# Mutations in a nanobody against an RNA polymerase alpha C-terminal domain protein

The target is a protein from a Candidatus Rokubacteria bacterium that contains an RNA polymerase alpha subunit C-terminal domain. The site combines an acidic helix near the N-terminus with a loop near the C-terminus. All structures and outcomes here are computed, not measured.

Target sequence: MTTGAPEEDEEAEVASSEAYLREALGKTLEELALPARAINALKGADMHVVADLVQKSETDLVDVKNLGEKSIDEIKAALATLGLSLGMRIDPNVLGALGRGIAGELR

Starting nanobody: DVQLQASGGGSVQAGGSLRLSCVASQNLSGFFQLGWYRQVPGSQRERVALIAGPYTSYAGSVEGRFTISRDNAKNSIYLQMNNLKPEDSAVYYCRASSPDSYWGQGTQVTVSS

Computed backbone of the complex, before any changes:
């Protein structure tokens, strides 16, 4: 007995979701619907693309200079529109391809 | 770290419906991929349905009959299973992945002809 639906279609849909994630993680912070003050505060903490931001926990953001509780709520909402959130665990291979690996976290 | 509890399985006649639920012990917001898998004894576990960002995906054998969804307020993942067939009989497992996987303990679905 054979089905009419090949496994390759299922794999293509998974690959599309992974491609979506890679593209979303590479977006600049300016591409988020955030006030300029929030974007500037994040850039002051050396965050420049979405990948930098999503790896931070909400607790990490509390320590960012000039970033208030309302801005953190706005960040969470903006990420949610992309299907993302704070505190994400990202495949190191994806981070490496974006130049956002863990090398900057050593020492 | 994250514990997932699957429920909602049971016995049903072919053509019937079931709704599976999976409740997480922590917020699911950090996981990009959420899914349902199933396994028949002696076979590999197979993916049935996936949510990944804005995308949903289904195994061809269940497309049009099963619907995956999530409710962030209840920290839960669901699988609505309609028009069930004997071939759908399996243990169903929920999964949260990013990139490490966390699995529920499974819930048995048995469909009689």
């Amino acid at each position: 007995m054979t089905t009419g639906a090949p496994e390759e279609d299922e794999e293509a849909e998974v690959a599309s979701s992974e491609a979506y994630l890679r593209e979303a993680l590479g977006k600049t912070l300016e591409e988020l619907a955030l006030p300029a003050r929030a974007i500037n505060a994040l850039k002051g903490a050396d965050m420049h693309v979405v990948a930098d931001l999503v790896q931070k926990s909400e607790t990490d953001l509390v320590d960012v200079k000039n970033l208030g509780e309302k801005s953190i709520d706005e960040i969470k909402a903006a990420l949610a529109t992309l299907g993302l959130s704070l505190g994400m665990r990202i495949d190191p291979n994806v981070l490496g391809a974006l130049g956002r690996g863990i090398a900057g976290e050593l020492r | 770290d994250v514990q997932l509890q699957a429920s909602g399985g049971g016995s049903v006649q072919a053509g019937g419906s079931l709704r599976l639920s999976c409740v997480a012990s922590q917020n699911l917001s950090g996981f990009f991929q959420l899914g349902w898998y199933r396994q028949v004894p002696g076979s590999q576990r197979e993916r049935v349905a996936l949510i990944a960002g804005p995308y949903t995906s289904y195994a061809g054998s269940v497309e049009g009959r099963f619907t995956i969804s999530r409710d962030n307020a209840k920290n839960s993942i669901y699988l609505q299973m309609n028009n069930l067939k004997p071939e759908d009989s399996a243990v169903y497992y929920c999964r949260a992945s990013s990139p490490d996987s966390y699995w529920g303990q499974g819930t048995q679905v048995t469909v009689s002809s």

Numbering is sequential along each chain, not by an antibody scheme. Initially, the nanobody's CDR2 lies along target helix residues E13, S17 and Y20, CDR1 spans helix and loop, and CDR3 meets loop residues R89 and D91. Mutations are always in the nanobody, and each mutant is compared with the working design, the best so far.

## S98D/D100E

In CDR3, S98 hydrogen-bonds to the backbone of target R89, and D100 grazes that residue. The mutant is predicted to bind worse and is dropped. It has no reliable pose, so extra acid near this arginine appears insufficient by itself.

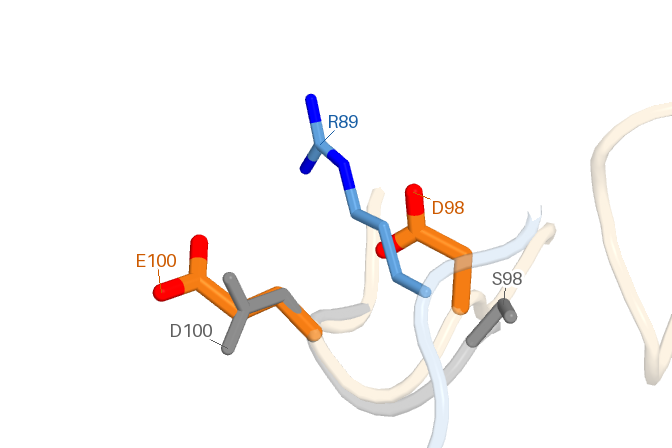
S98D/D100E near target R89, with old side chains gray, new ones orange and target residues blue. Only one of the repeated predictions is pictured each time, with dashes for its possible hydrogen bonds; the text counts only contacts that most of the models share.

## G30E

G30 in CDR1 lightly contacts the target loop from S85 to R89. The mutant is predicted to bind better and becomes the working design. E30 lies against R89, forming a salt bridge and a backbone-to-backbone hydrogen bond. The gain probably comes from holding both the arginine's charge and its main chain.

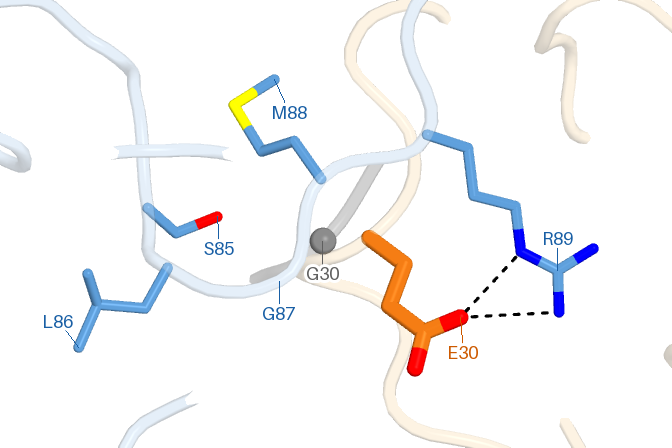
G30E beside target residues S85 to R89.

## F32W/S98Q

F32 in CDR1 rests against target S17, L21, L84 and M88, while S98 contacts R89. By the model, this mutant is far less likely to bind, and it is discarded. No dependable pose emerges. Either larger side chain might crowd the interface.

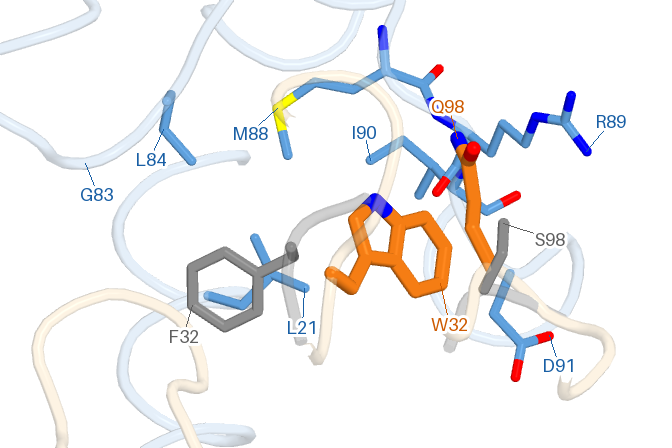
F32W/S98Q near target L21, L84, M88 and R89.

## S97K/S98G

S97 in CDR3 has no persistent contact, and S98 bonds to the target R89 backbone. Predicted binding improves, so both mutations are kept. K97 just reaches target D91 and G98 only brushes R89, while nanobody F32 and P99 gain contact with Y20 and R89, respectively. Charge complementarity or a more flexible CDR3 may outweigh the lost hydrogen bond.

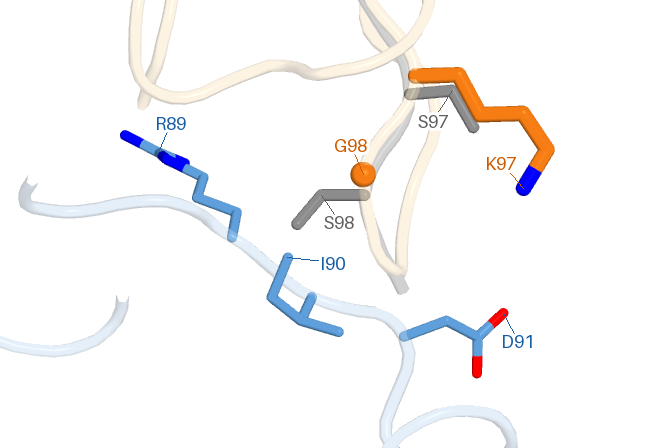
S97K/S98G near target R89, I90 and D91.

## E30P/T56K

E30 contacts target G87 and forms the salt bridge to R89, whereas T56 in CDR2 skims E13. The mutant is predicted to bind much worse and is set aside. P30 retains the backbone hydrogen bond but cannot pair with the arginine's charge, and K56 stays peripheral. The missing salt bridge is a plausible cause.

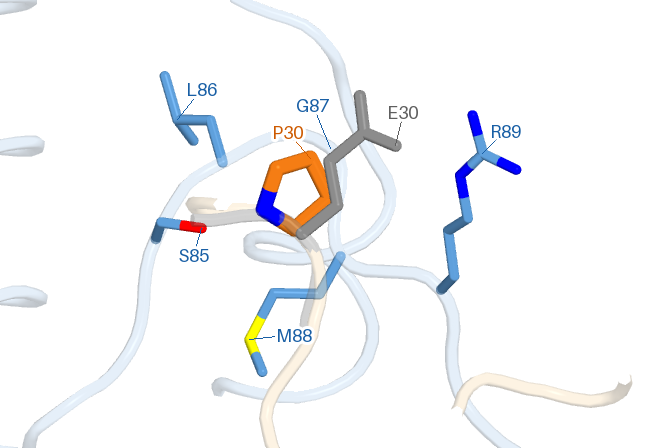
E30P beside target residues S85 to R89.

## F32Y/Q33L/P54L

F32 contacts target Y20, L21, L84 and M88. Its neighbor Q33 grazes V14 and S17, and P54 in CDR2 rests on Y20. The model makes this mutant more likely to bind, and it becomes the working design.

The pose shifts. Y32 hydrogen-bonds to target E18 and contacts L21, I90, D91 and V94, while L33 meets V14 and L54 meets T81 and L82. Nanobody R95 gains a salt bridge to E11, although D1 loses its bridge to R89. Tyrosine seems suited to this mixed polar and nonpolar surface, but credit cannot be divided among the mutations.

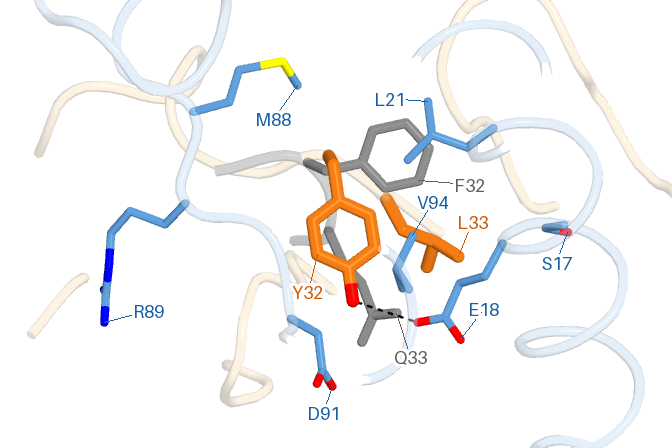
F32Y/Q33L near target S17, E18, L21, D91 and V94.

## S57Y

S57 in CDR2 makes only light contact with target E13 and S17. The mutant is predicted to bind worse, so serine stays. Y57 lies against E13, and the contacts do not explain the decline.

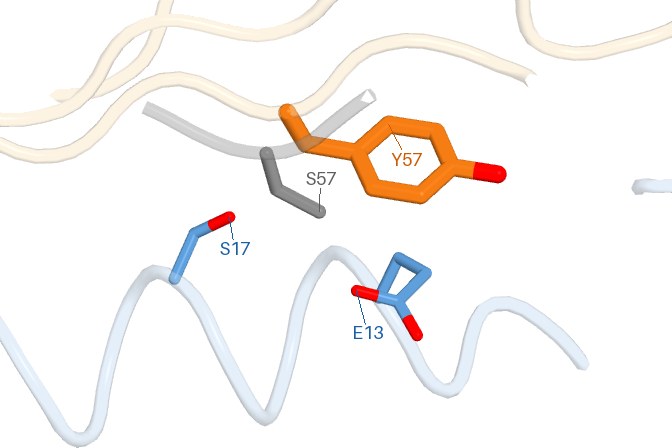
S57Y near target E13 and S17.

## A52N/P99W

A52 in CDR2 sits against target S17, and P99 in CDR3 against R89. This pair is predicted to bind better and is carried forward. N52 hydrogen-bonds to both the side chain and backbone of S17. W99 contacts R89, as nanobody F31 and Y32 now do, and the D1 salt bridge returns. Both the new hydrogen bonds and the aromatic enclosure of the arginine may contribute.

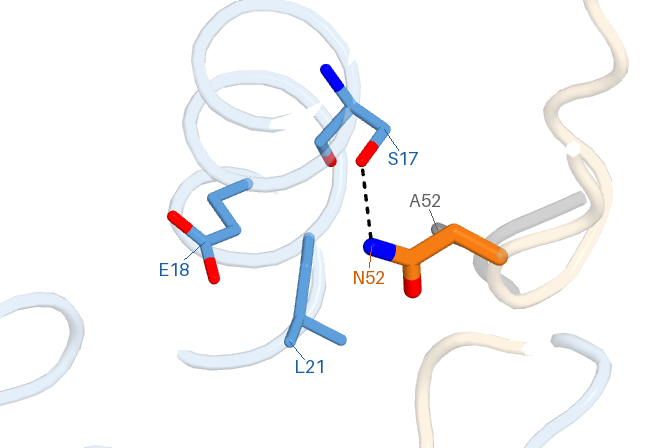
A52N near target S17, E18 and L21.

## S57P

In the working design, S57 now hydrogen-bonds to target E13. With proline, binding is far less likely by the model, and the mutation is dropped. P57 makes no lasting contact, and nanobody N52 loses its bond to the S17 backbone. Proline removes the hydroxyl and may also distort CDR2.

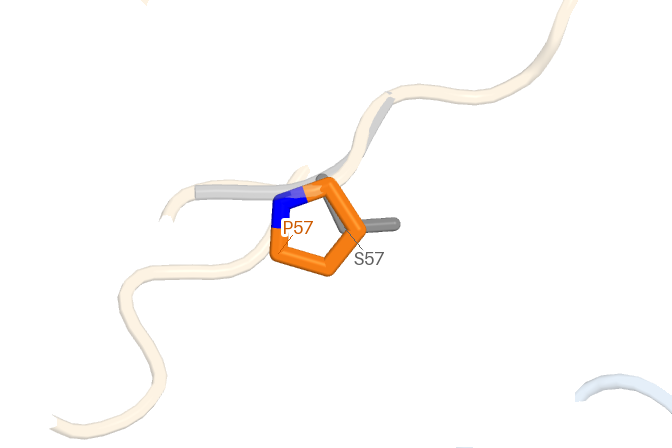
S57P, with no target residue near enough to be drawn.

## Y32T/L54G/S57A

Y32 bonds to target E18 and contacts L21 and R89 to D91. L54 touches L82, and S57 bonds to E13. The mutant is predicted to bind much worse and is not kept. The model cannot place it with confidence, probably because three contacting side chains shrink together.

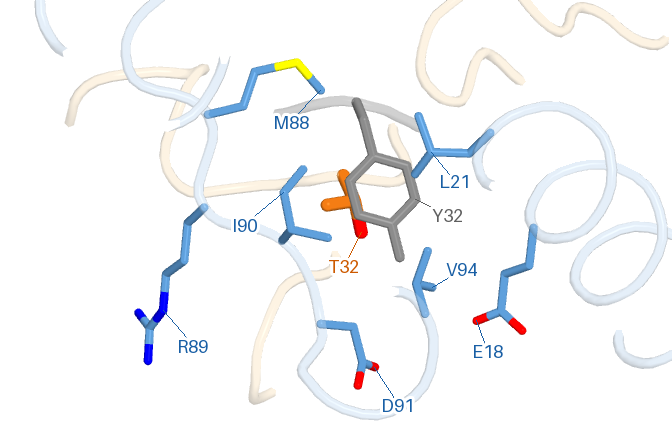
Y32T near target E18, L21, R89, I90 and D91.

## L54A/Y55H/R95S

L54 touches target L82. Y55 in CDR2 hydrogen-bonds to E13 and covers S16, S17 and Y20, while R95 in CDR3 pairs with E11. Predicted binding falls sharply, leaving the working design unchanged. A54 merely grazes G83, H55 retains only Y20, and S95 loses contact. Weaker anchoring along the acidic helix is a likely reason.

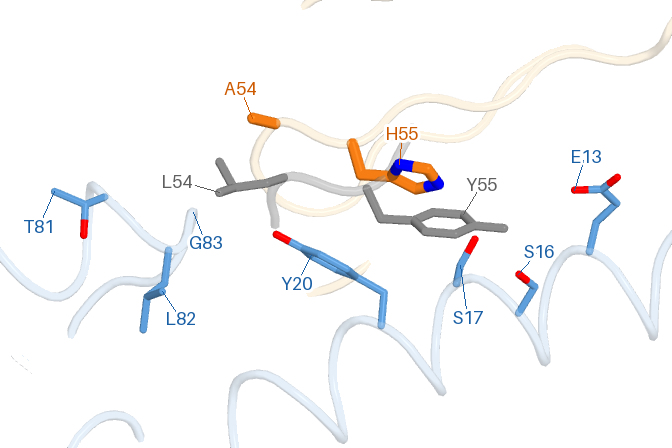
L54A/Y55H near target E13, S16, S17, Y20 and L82.

## Y32G/N52D

Y32 links target E18 and L21 to the loop, and N52 hydrogen-bonds to S17. The model rates the mutant far less likely to bind, and it is discarded. Its pose is uncertain. Glycine removes the bridging ring, and aspartate may be repelled by the acidic helix.

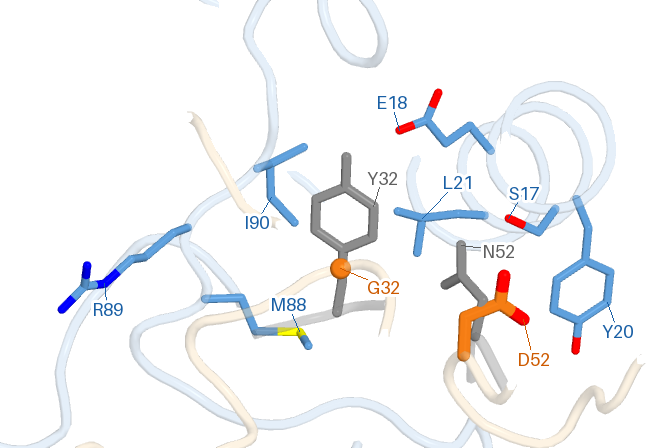
Y32G/N52D near target S17, E18, L21 and R89.

## S29T/K97S

S29 in CDR1 makes a backbone hydrogen bond with target S85, and K97 now forms salt bridges to E18 and D91. This mutant is predicted to bind much worse and is dropped. No convincing pose is found. Losing the charge between two acids is the more obvious explanation, though T29 may contribute.

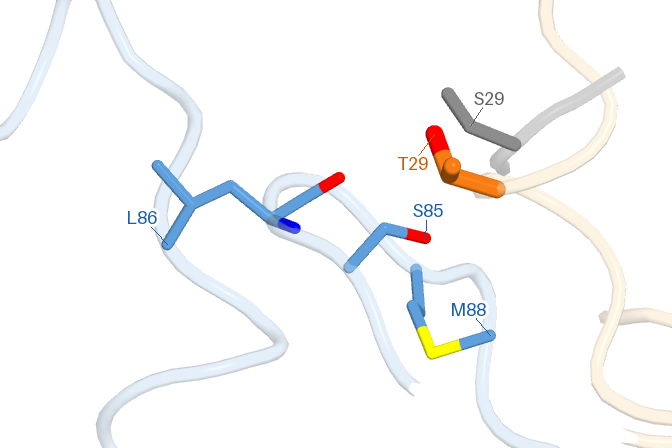
S29T near target S85, L86 and M88.

## E30A/N52V/W99Y

E30 and W99 both engage target R89, and N52 bonds to S17. The mutant is less likely to bind by the model and is not retained. A30 keeps the backbone bond without the salt bridge, V52 contacts S17 and L21 without hydrogen bonds, and Y99 contacts R89 and I90. Nonpolar contact apparently does not replace the lost polar interactions.

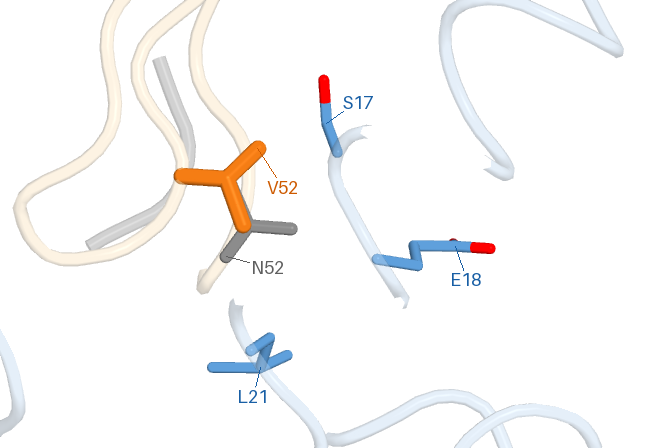
N52V near target S17, E18 and L21.

## S29K/G53L

S29 has its backbone bond to target S85, and G53 in CDR2 skirts L82 and G83. The mutant is predicted to bind worse, so the working design stands. K29 touches S85 without that bond, and L53 reaches Y20 and L21. Nanobody Y32 loses R89 and D91, suggesting that the added bulk displaces existing contacts.

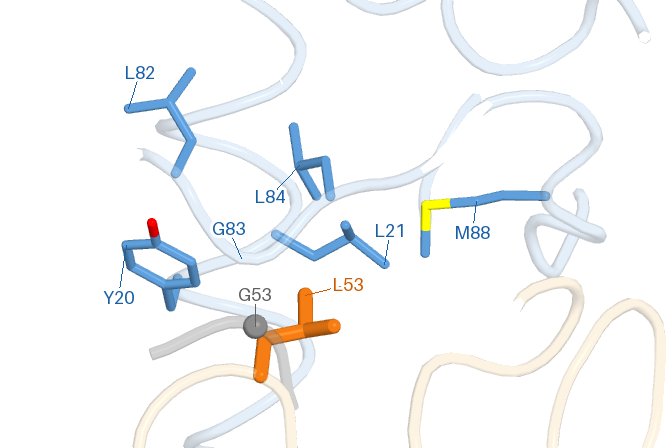
G53L near target Y20, L21, L82 and G83.

## L50Y/Y55P

L50 in CDR2 contacts target E13 and V14, and Y55 lies along the helix from E13 to Y20. The model predicts much worse binding, and the mutant is set aside. Y50 keeps only E13, P55 disengages, and nanobody N52 and S57 each lose a hydrogen bond. CDR2 probably no longer fits the helix.

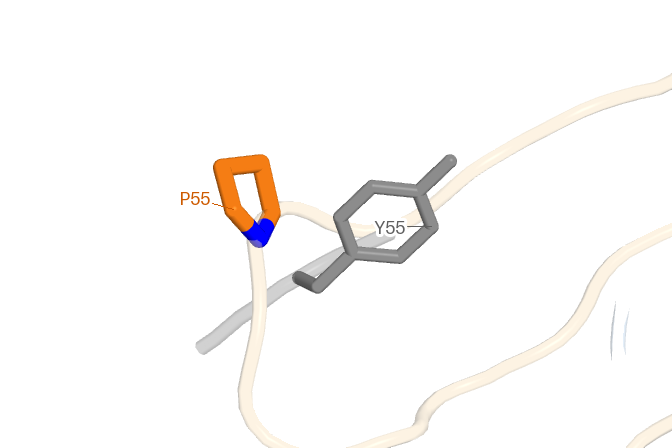
Y55P, with no target residue near enough to be drawn.

## S29N/G53A/K97D

S29 bonds to target S85, G53 skirts L82 and G83, and K97 bridges E18 and D91. By the model, the mutant is far less likely to bind, and it is dropped. It lacks a trustworthy pose. Aspartate between two acids should be repulsive, although its effect is not isolated.

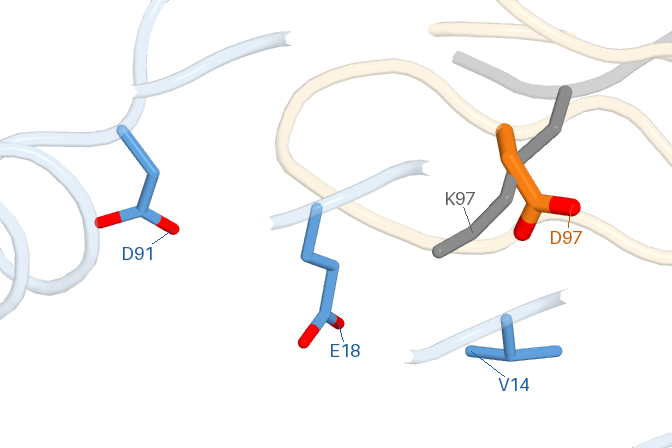
K97D near target V14, E18 and D91.

## Final design

The best design carries G30E/F32Y/Q33L/A52N/P54L/S97K/S98G/P99W. It is predicted to bind far better than the starting nanobody, with a confidently modelled interface.

Final nanobody: DVQLQASGGGSVQAGGSLRLSCVASQNLSEFYLLGWYRQVPGSQRERVALINGLYTSYAGSVEGRFTISRDNAKNSIYLQMNNLKPEDSAVYYCRAKGWDSYWGQGTQVTVSS

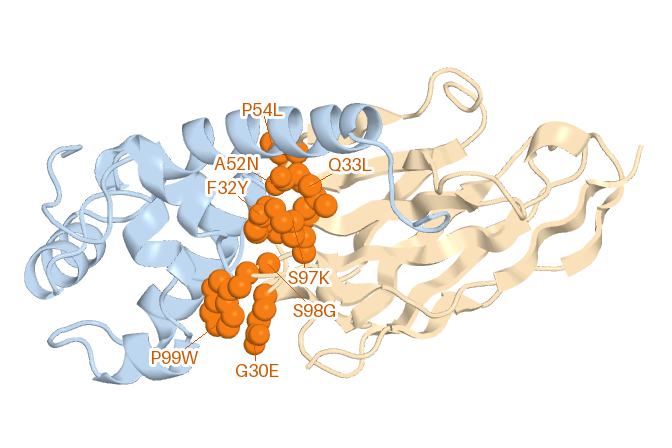
The final complex, with the target pale blue, the nanobody pale orange and the mutated side chains as orange spheres.

## What the target wants from a binder

The predictions favor a binder that holds the helix and loop together. Target R89 takes an acid at nanobody position 30, with aromatic side chains at 31, 32 and 99 around it. Y32 also reaches across to the helix. Target acids pair with basic residues: E10 with framework R47, E11 with R95, and E18 and D91 with K97. Along the helix, the model favors hydrogen bonds from N52, Y55 and S57, with leucines at 33 and 50 covering V14 and another at 54 meeting L82.

The predictions disfavor tyrosine or proline at 57 and, less certainly, small residues at 32, proline at 55, bulk at 53, acids at 52 or 97, and loss of charge at 30, 95 or 97. Only G30E and the substitutions S57Y and S57P are tested alone, so the other preferences are inferred from combined mutations.